Designing a minibinder against bacterial phosphoglycerate kinase

The binder covers a surface of bacterial phosphoglycerate kinase formed mostly by loops, where aromatic side chains lie among charged and polar ones.

Target sequence: MPSGLSFGSFGTVINERKDILMGLDMYAFTTAEAVEADVDFTPKTATELAYWRKHPNLHGWMEQLYRAKGGEAECFNCVNVALTAEDIDRLEADIRADALPFTEGFFFGESDGSEVEDDLTFITNARAALADGKTVFYSSWW

Starting binder, a helical protein of 65 residues: QENLEFDPNMTNQELKDMAYEFYKRGDYDYVIQILDEMLRRLPGLPPDQRKEWFALIMKIYKMIQ

Predicted starting complex, target first:
Amino acid sequence: MPSGLSFGSFGTVINERKDILMGLDMYAFTTAEAVEADVDFTPKTATELAYWRKHPNLHGWMEQLYRAKGGEAECFNCVNVALTAEDIDRLEADIRADALPFTEGFFFGESDGSEVEDDLTFITNARAALADGKTVFYSSWW
Amino acid sequence: QENLEFDPNMTNQELKDMAYEFYKRGDYDYVIQILDEMLRRLPGLPPDQRKEWFALIMKIYKMIQ
């Protein structure tokens, strides 16, 4: 094992402390403003609808949506994507089927299945906001 | 410890992805070498991209140190 000199004890300490303090923050918001773009819009006001931390498989699903809607930001970070009722239906189906895309990267942590109740709560609340005529959108910070 | 050689045609995104693979293996010296190369390339980027990449590179340094 030539990698026996990898200095694992130093790496382990670094990962444990800094990983807790940094990481993927994920938000769903609503806004009553008229939003005329599917991606990269910036409303003046927004109300938080949901929060997740380090749920990368949901983040990856949202990035696929962002790209499918024409999003071109090099990093999917600090940019917005709107969710329609059709998007919410498809997301719920993927959540229930355990079919969110496996996603990994710096700061992302791991999705471990414990998130499903929070995911489905978001689905319920997102449908209510859309029925109330509001825009629902996803945003992240990492 | 080996010194990495970098294809001049690799983008910073490709370099970051390679760094992540080394990070998963615990090869933090290689991660640092890649971050150093990404920093070296920053002056060749448009100013907005330079700022975004600099912030991300520094966060990774902080995470592994």

At the start, the binder's first helix lies against the target loop from Glu104 to Phe107. Its third helix meets the same loop and reaches target Glu74 and Trp142. Every structure and every effect on binding here comes from computation, not measurement. Each mutant is built on, and compared with, the best design so far, which is initially the starting binder.

1. Problem: What do the swaps Y20N and Y28Q do together? Solution: They are predicted to impair binding severely. Binder Tyr20 lies against target Glu104, Gly105 and Phe106, whereas Tyr28, in the second helix, has no lasting contact. The mutant cannot be placed reliably. Losing the ring at position 20 is the likelier cause, though neither swap is tested alone.

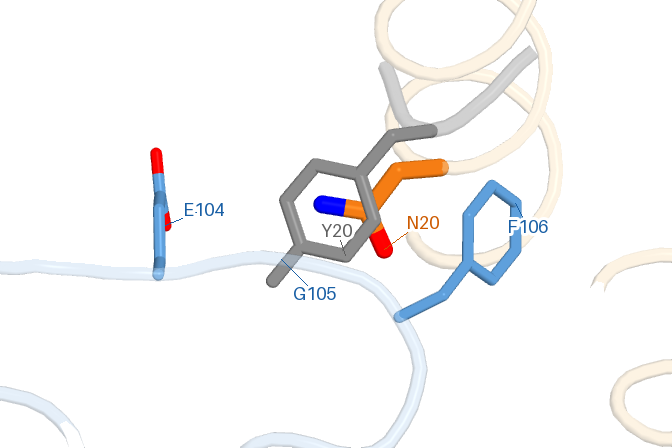
Y20N overlaid on the earlier pose, with the old side chain gray, the new one orange, and target Glu104, Gly105 and Phe106 blue. These views use one predicted model apiece and draw its polar contacts as dashes; only those that persist from model to model count as bonds in the text.

2. Problem: How does the binder fare with W53F, L56I and K62F in its third helix? Solution: Computed binding goes down. Binder Trp53 hydrogen-bonds to target Glu74, Leu56 touches target Phe107 and Trp142, and Lys62 grazes target Lys18 and Met22. The mutant's position is uncertain, so contacts cannot single out a cause.

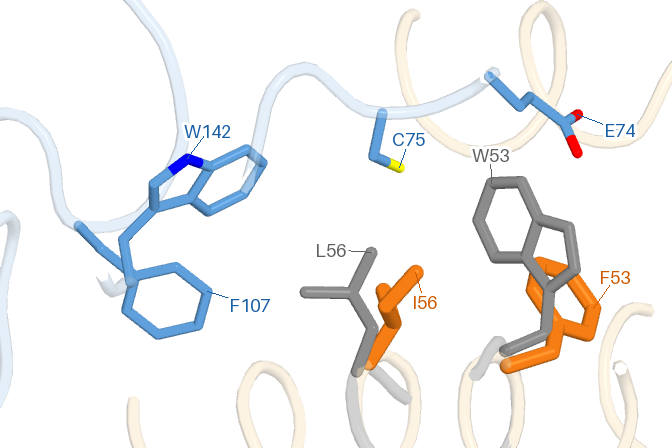
L56I and W53F overlaid on the earlier pose, with target Glu74, Cys75, Phe107 and Trp142.

3. Problem: What follows from Y23H, Q49H and Q65F? Solution: The mutant is predicted to bind more weakly. Binder Tyr23 rests on target Phe106, while Gln49 and Gln65 only brush the target. No dependable pose emerges, but a smaller, more polar histidine may cover the phenylalanine poorly.

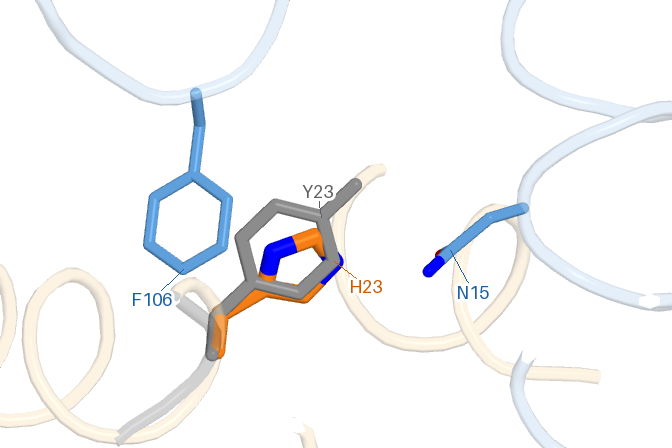
Y23H overlaid on the earlier pose, with target Asn15 and Phe106.

4. Problem: What is the effect of K16L with I60A? Solution: This mutant is far less likely to bind, by the model. Binder Lys16 touches target Phe106, and Ile60 touches target Phe106 and Phe107. Alanine may leave a gap beside those rings, although the new contacts are unresolved and the two effects cannot be separated.

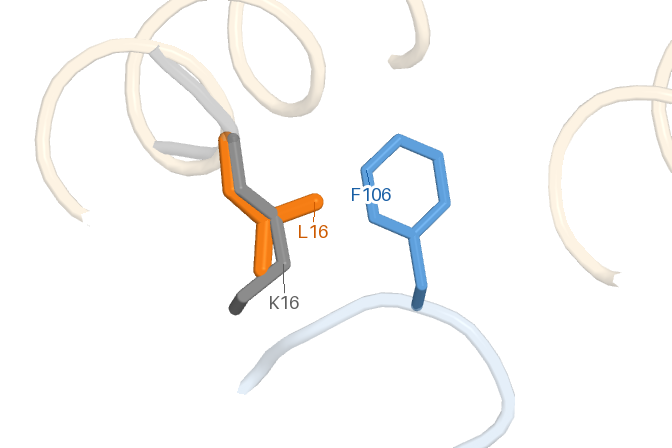
K16L overlaid on the earlier pose, with target Phe106.

5. Problem: What does A55R do in the third helix? Solution: It is predicted to improve binding and is carried forward. Binder Ala55 has no stable contact, whereas the long arginine hydrogen-bonds to the backbone of target Trp142, a plausible source of the gain. Binder Lys59 gives up its own bond to that backbone and meets target Met22, while binder Trp53 picks up target Cys75.

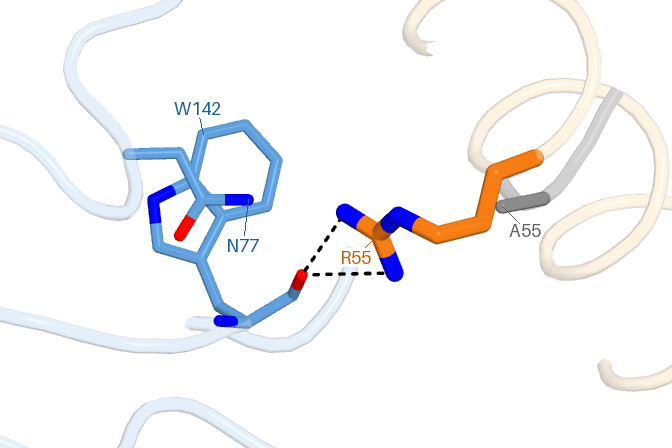
A55R with target Asn77 and Trp142.

6. Problem: How does Y23L in the first helix fare? Solution: Computed binding goes down sharply. The binder's tyrosine lies against target Phe106, and with leucine the model finds no convincing arrangement. Taken with the histidine mutant, this suggests that the site needs the size and shape of tyrosine.

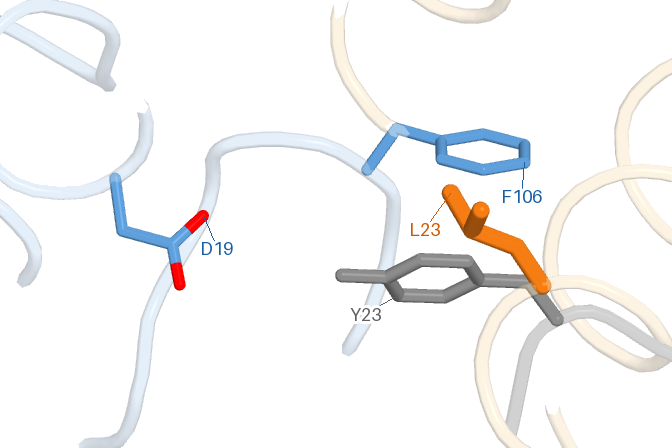
Y23L overlaid on the earlier pose, with target Asp19 and Phe106.

7. Problem: What happens with K59A? Solution: The mutant is expected to be a weaker binder. Like lysine, alanine touches target Met22 and Phe107. However, binder Trp53 loses its hydrogen bond to target Glu74 and its contact with Cys75, and the backbone of binder Lys62 loses its bond to target Lys18. The long lysine may help seat the whole helix.

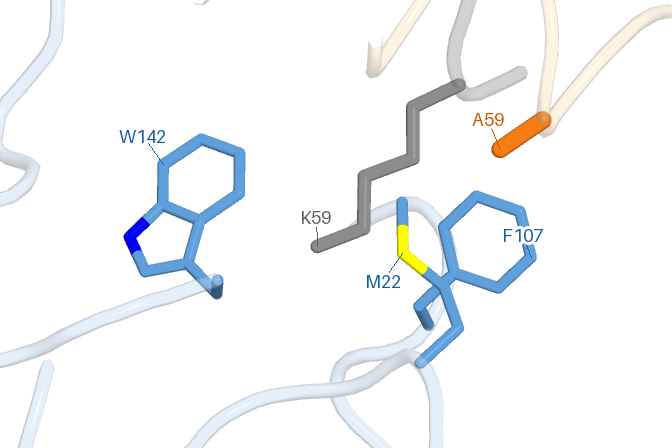
K59A with target Met22, Phe107 and Trp142.

8. Problem: What does W53E do? Solution: It is predicted to impair binding. Binder Trp53 covers target Glu74 and Cys75 and hydrogen-bonds to the former. The new pose is uncertain, but glutamate removes the ring and would plausibly repel the target's acid.

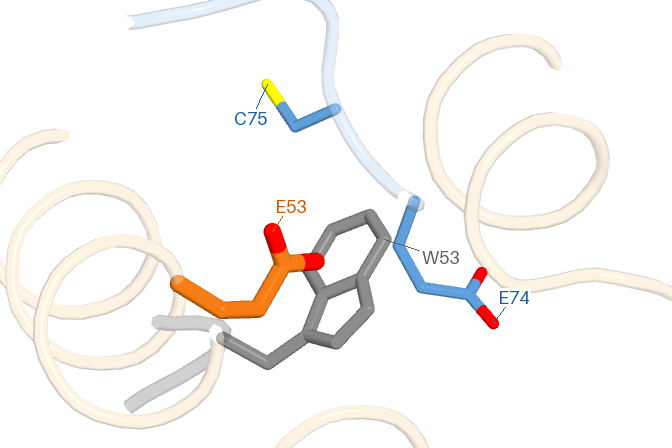
W53E with target Glu74 and Cys75.

9. Problem: How do Y20W, I60V and Q65Y act together? Solution: The mutant is predicted to bind much more weakly. Binder Tyr20 and Ile60 both meet the loop bearing target Phe106, and the backbone of binder Gln65 bonds to target Lys18. A bulkier ring or a shorter branch could spoil the fit, but no trustworthy pose is available to show how.

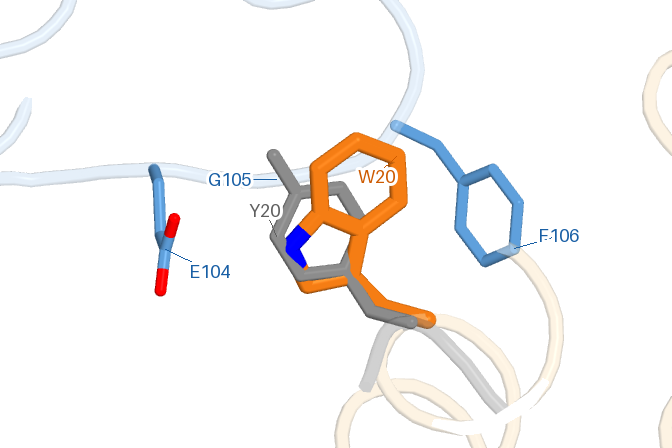
Y20W with target Glu104, Gly105 and Phe106.

10. Problem: What comes of R25Y, Q49S and K59I? Solution: By the model, binding becomes far less likely. Binder Arg25 and Gln49 have little or no contact, while Lys59 lies along target Met22 and Phe107. Branched isoleucine may substitute poorly for flexible lysine, although the mutant's placement is unclear and the other swaps may contribute.

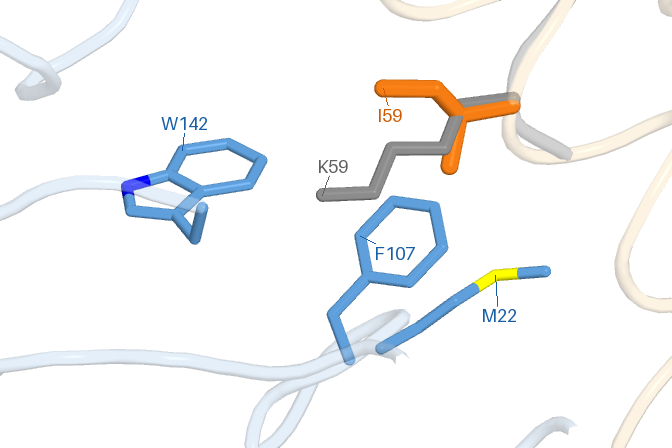
K59I overlaid on the earlier pose, with target Met22, Phe107 and Trp142.

11. Problem: What is the effect of E21N in the first helix? Solution: Computed binding is essentially unchanged, and the swap is not kept. Binder Glu21 sits near the like charge of target Glu104, and asparagine makes no persistent contact. Any repulsion between the two acids apparently costs little.

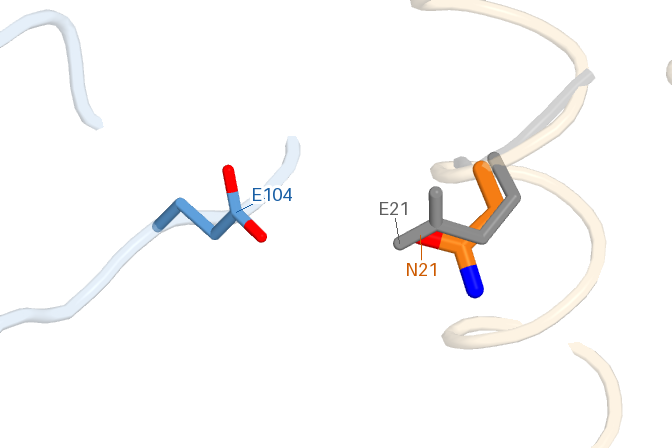
E21N with target Glu104.

12. Problem: How does the binder fare with K16L, L56I and K62F? Solution: It is predicted to bind much more tightly and becomes the best design so far. Binder Leu16 keeps target Phe106 and adds Trp142, Ile56 stays on target Trp142, and Phe62 keeps a backbone bond to target Lys18 while settling against that residue and target Met22. Binder Thr11 now touches target Glu74, though binder Trp53 and Gln65 lose their hydrogen bonds. Broader nonpolar contact probably explains the gain. Each swap appears earlier in a losing combination, so a group's result need not apply to its members.

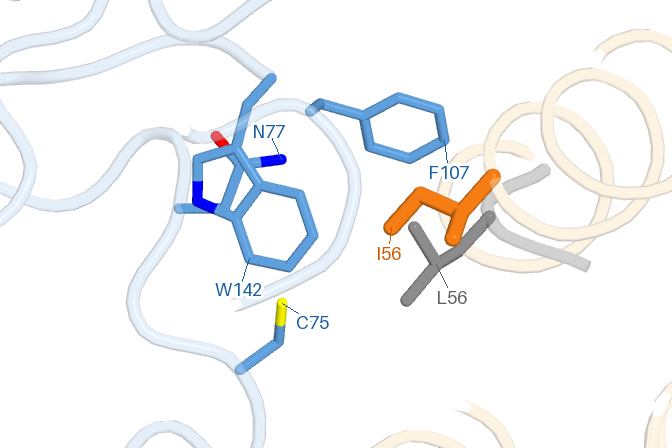
L56I with target Cys75, Asn77, Phe107 and Trp142.

13. Problem: What do N12M, I60A and F62I do? Solution: They are predicted to impair binding. Binder position 12 keeps its backbone bond to target Glu74, but Ala60 no longer reaches target Phe107, and Ile62 stops leaning on target Lys18 while retaining the backbone bond. The lost packing seems to outweigh a restored bond from binder Gln65 to that lysine.

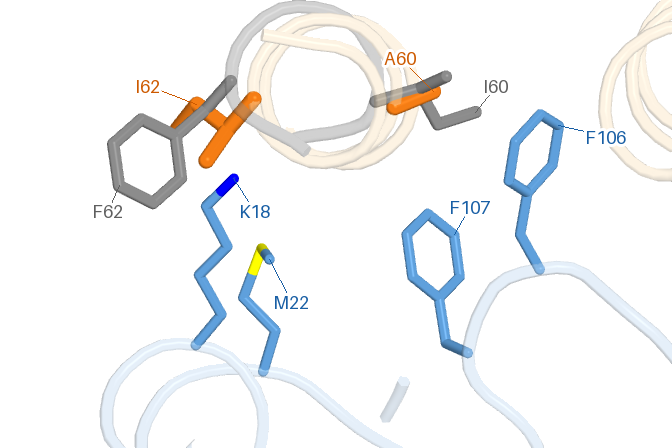
F62I and I60A with target Lys18, Met22, Phe106 and Phe107.

14. Problem: What follows from K24Y with E52K? Solution: The mutant is expected to be a much weaker binder. Binder Lys24 forms a salt bridge with target Glu104, and Glu52 hydrogen-bonds to target Asn77. The model cannot settle on a pose. Tyrosine cannot supply the salt bridge, and the charge reversal at position 52 may also matter.

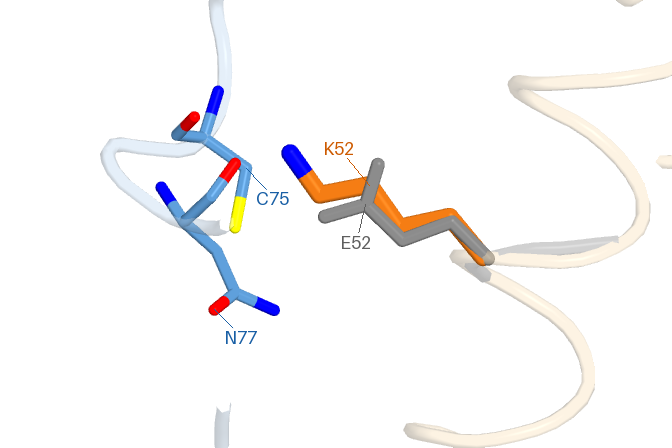
E52K overlaid on the earlier pose, with target Cys75 and Asn77.

15. Problem: What happens with A19W in the first helix? Solution: Computed binding falls steeply. Binder Ala19 sits directly against target Phe106, and the mutant has no well-defined placement. There is probably no room for tryptophan where a methyl group already touches the ring.

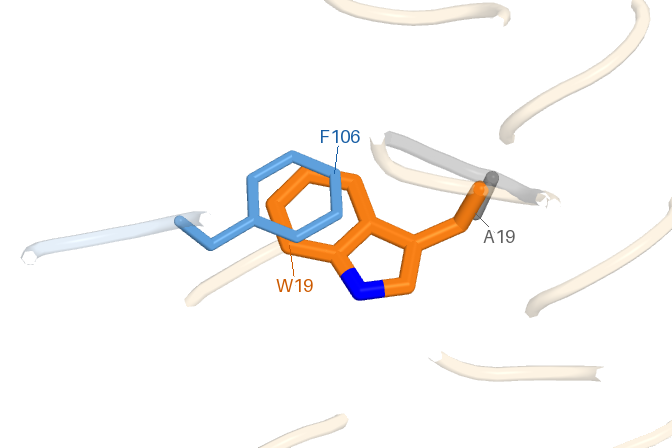
A19W overlaid on the earlier pose, with target Phe106.

16. Problem: How does L16F fare? Solution: It is predicted to impair binding greatly. Phenylalanine touches target Phe106 and Trp142 just as leucine does, and binder Gln65 regains its bond to target Lys18. However, binder Thr11 and Asn12 lose their hold on target Glu74, suggesting that the rigid ring displaces the start of the first helix.

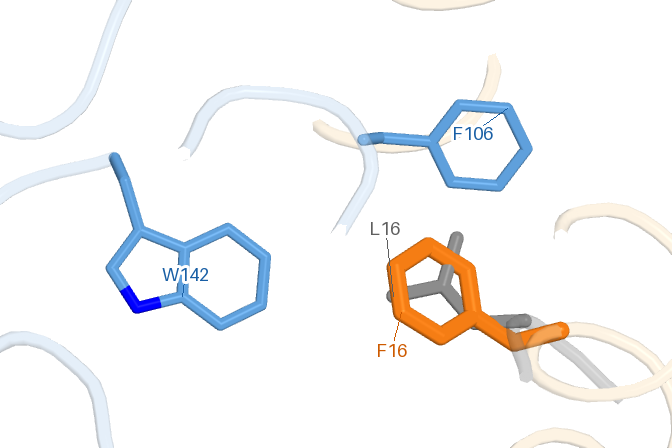
L16F with target Phe106 and Trp142.

17. Problem: What is the effect of E52V with W53F? Solution: Computed binding goes up, and both swaps are kept. Binder Val52 trades a hydrogen bond to target Asn77 for packing against target Cys75, Asn77 and Cys78, while Phe53 still covers target Glu74 and Cys75. Binder Gln49 now meets target Ala73 and Glu74, bonding to the latter's backbone, and binder Lys24 loses packing but keeps its salt bridge. The smaller pair may let the third helix nestle closer to this loop.

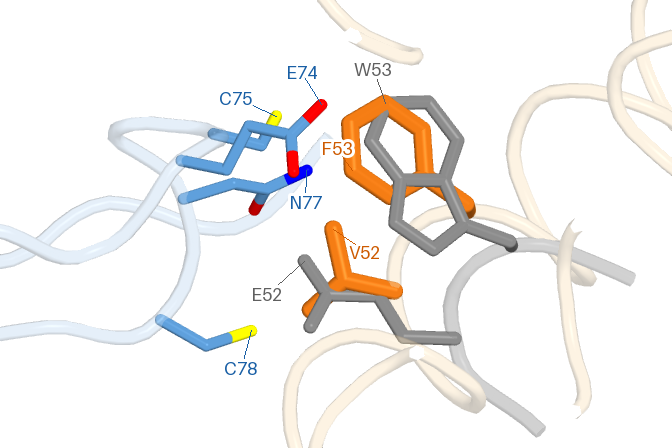
E52V and W53F with target Glu74, Cys75, Asn77 and Cys78.

18. Problem: What comes of V52Q, K59R and M63V? Solution: The mutant is predicted to bind far more weakly. Binder Gln52 bonds to the backbone of target Asn77 but leaves both cysteines, and binder Arg55 loses a hydrogen bond to that asparagine. Binder Arg59 and Val63 still touch target Met22 and Phe107, but valine falls short of target Phe106. Lost nonpolar contact is a likely cause, though no swap is isolated.

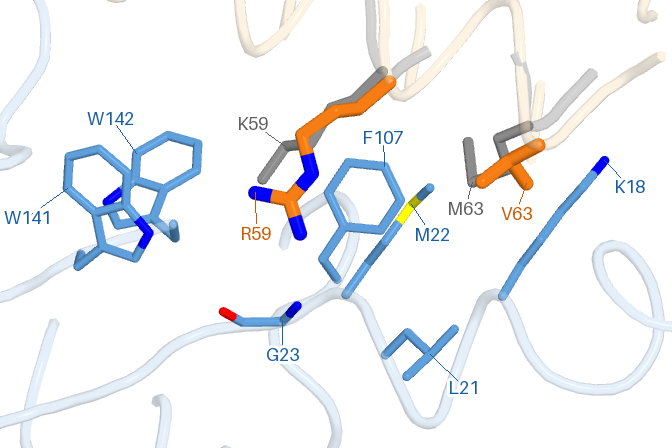
K59R and M63V with target Lys18, Met22, Phe107, Trp141 and Trp142.

The best design overall is mutant 17, which carries K16L, E52V, W53F, A55R, L56I and K62F and is predicted to bind far more tightly than the start.

Final sequence: QENLEFDPNMTNQELLDMAYEFYKRGDYDYVIQILDEMLRRLPGLPPDQRKVFFRIIMKIYFMIQ

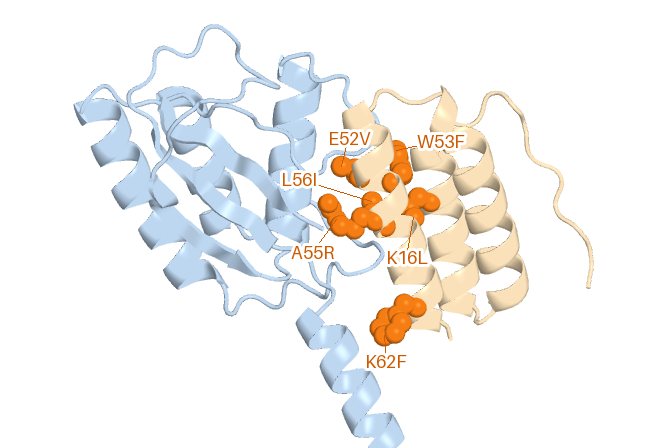
The final complex, with the target pale blue, the binder pale orange and side chains that differ from the start as orange spheres.

The predictions favor a binder that fits nonpolar side chains closely around target Phe106, Phe107 and Trp142. The first helix supplies Leu16, a small Ala19 and the rings of Tyr20 and Tyr23, and the third supplies Ile56, Ile60, Met63 and the long chain of Lys59. At the edges, they favor a compact Val52 and an aromatic residue at binder position 53 against the target loop from Glu74 to Cys78, and binder Phe62 against target Lys18 and Met22. Polar contacts complete the site: binder Lys24 pairs with target Glu104, while binder Arg55 and Gln49 reach target backbone.

Single swaps argue against extra bulk at binder positions 16 and 19, leucine at 23, an acid at 53 and alanine at 59. Combined swaps suggest, less firmly, that a design should also avoid replacing Tyr20 or Lys24 and shortening Ile60, Phe62 or Met63.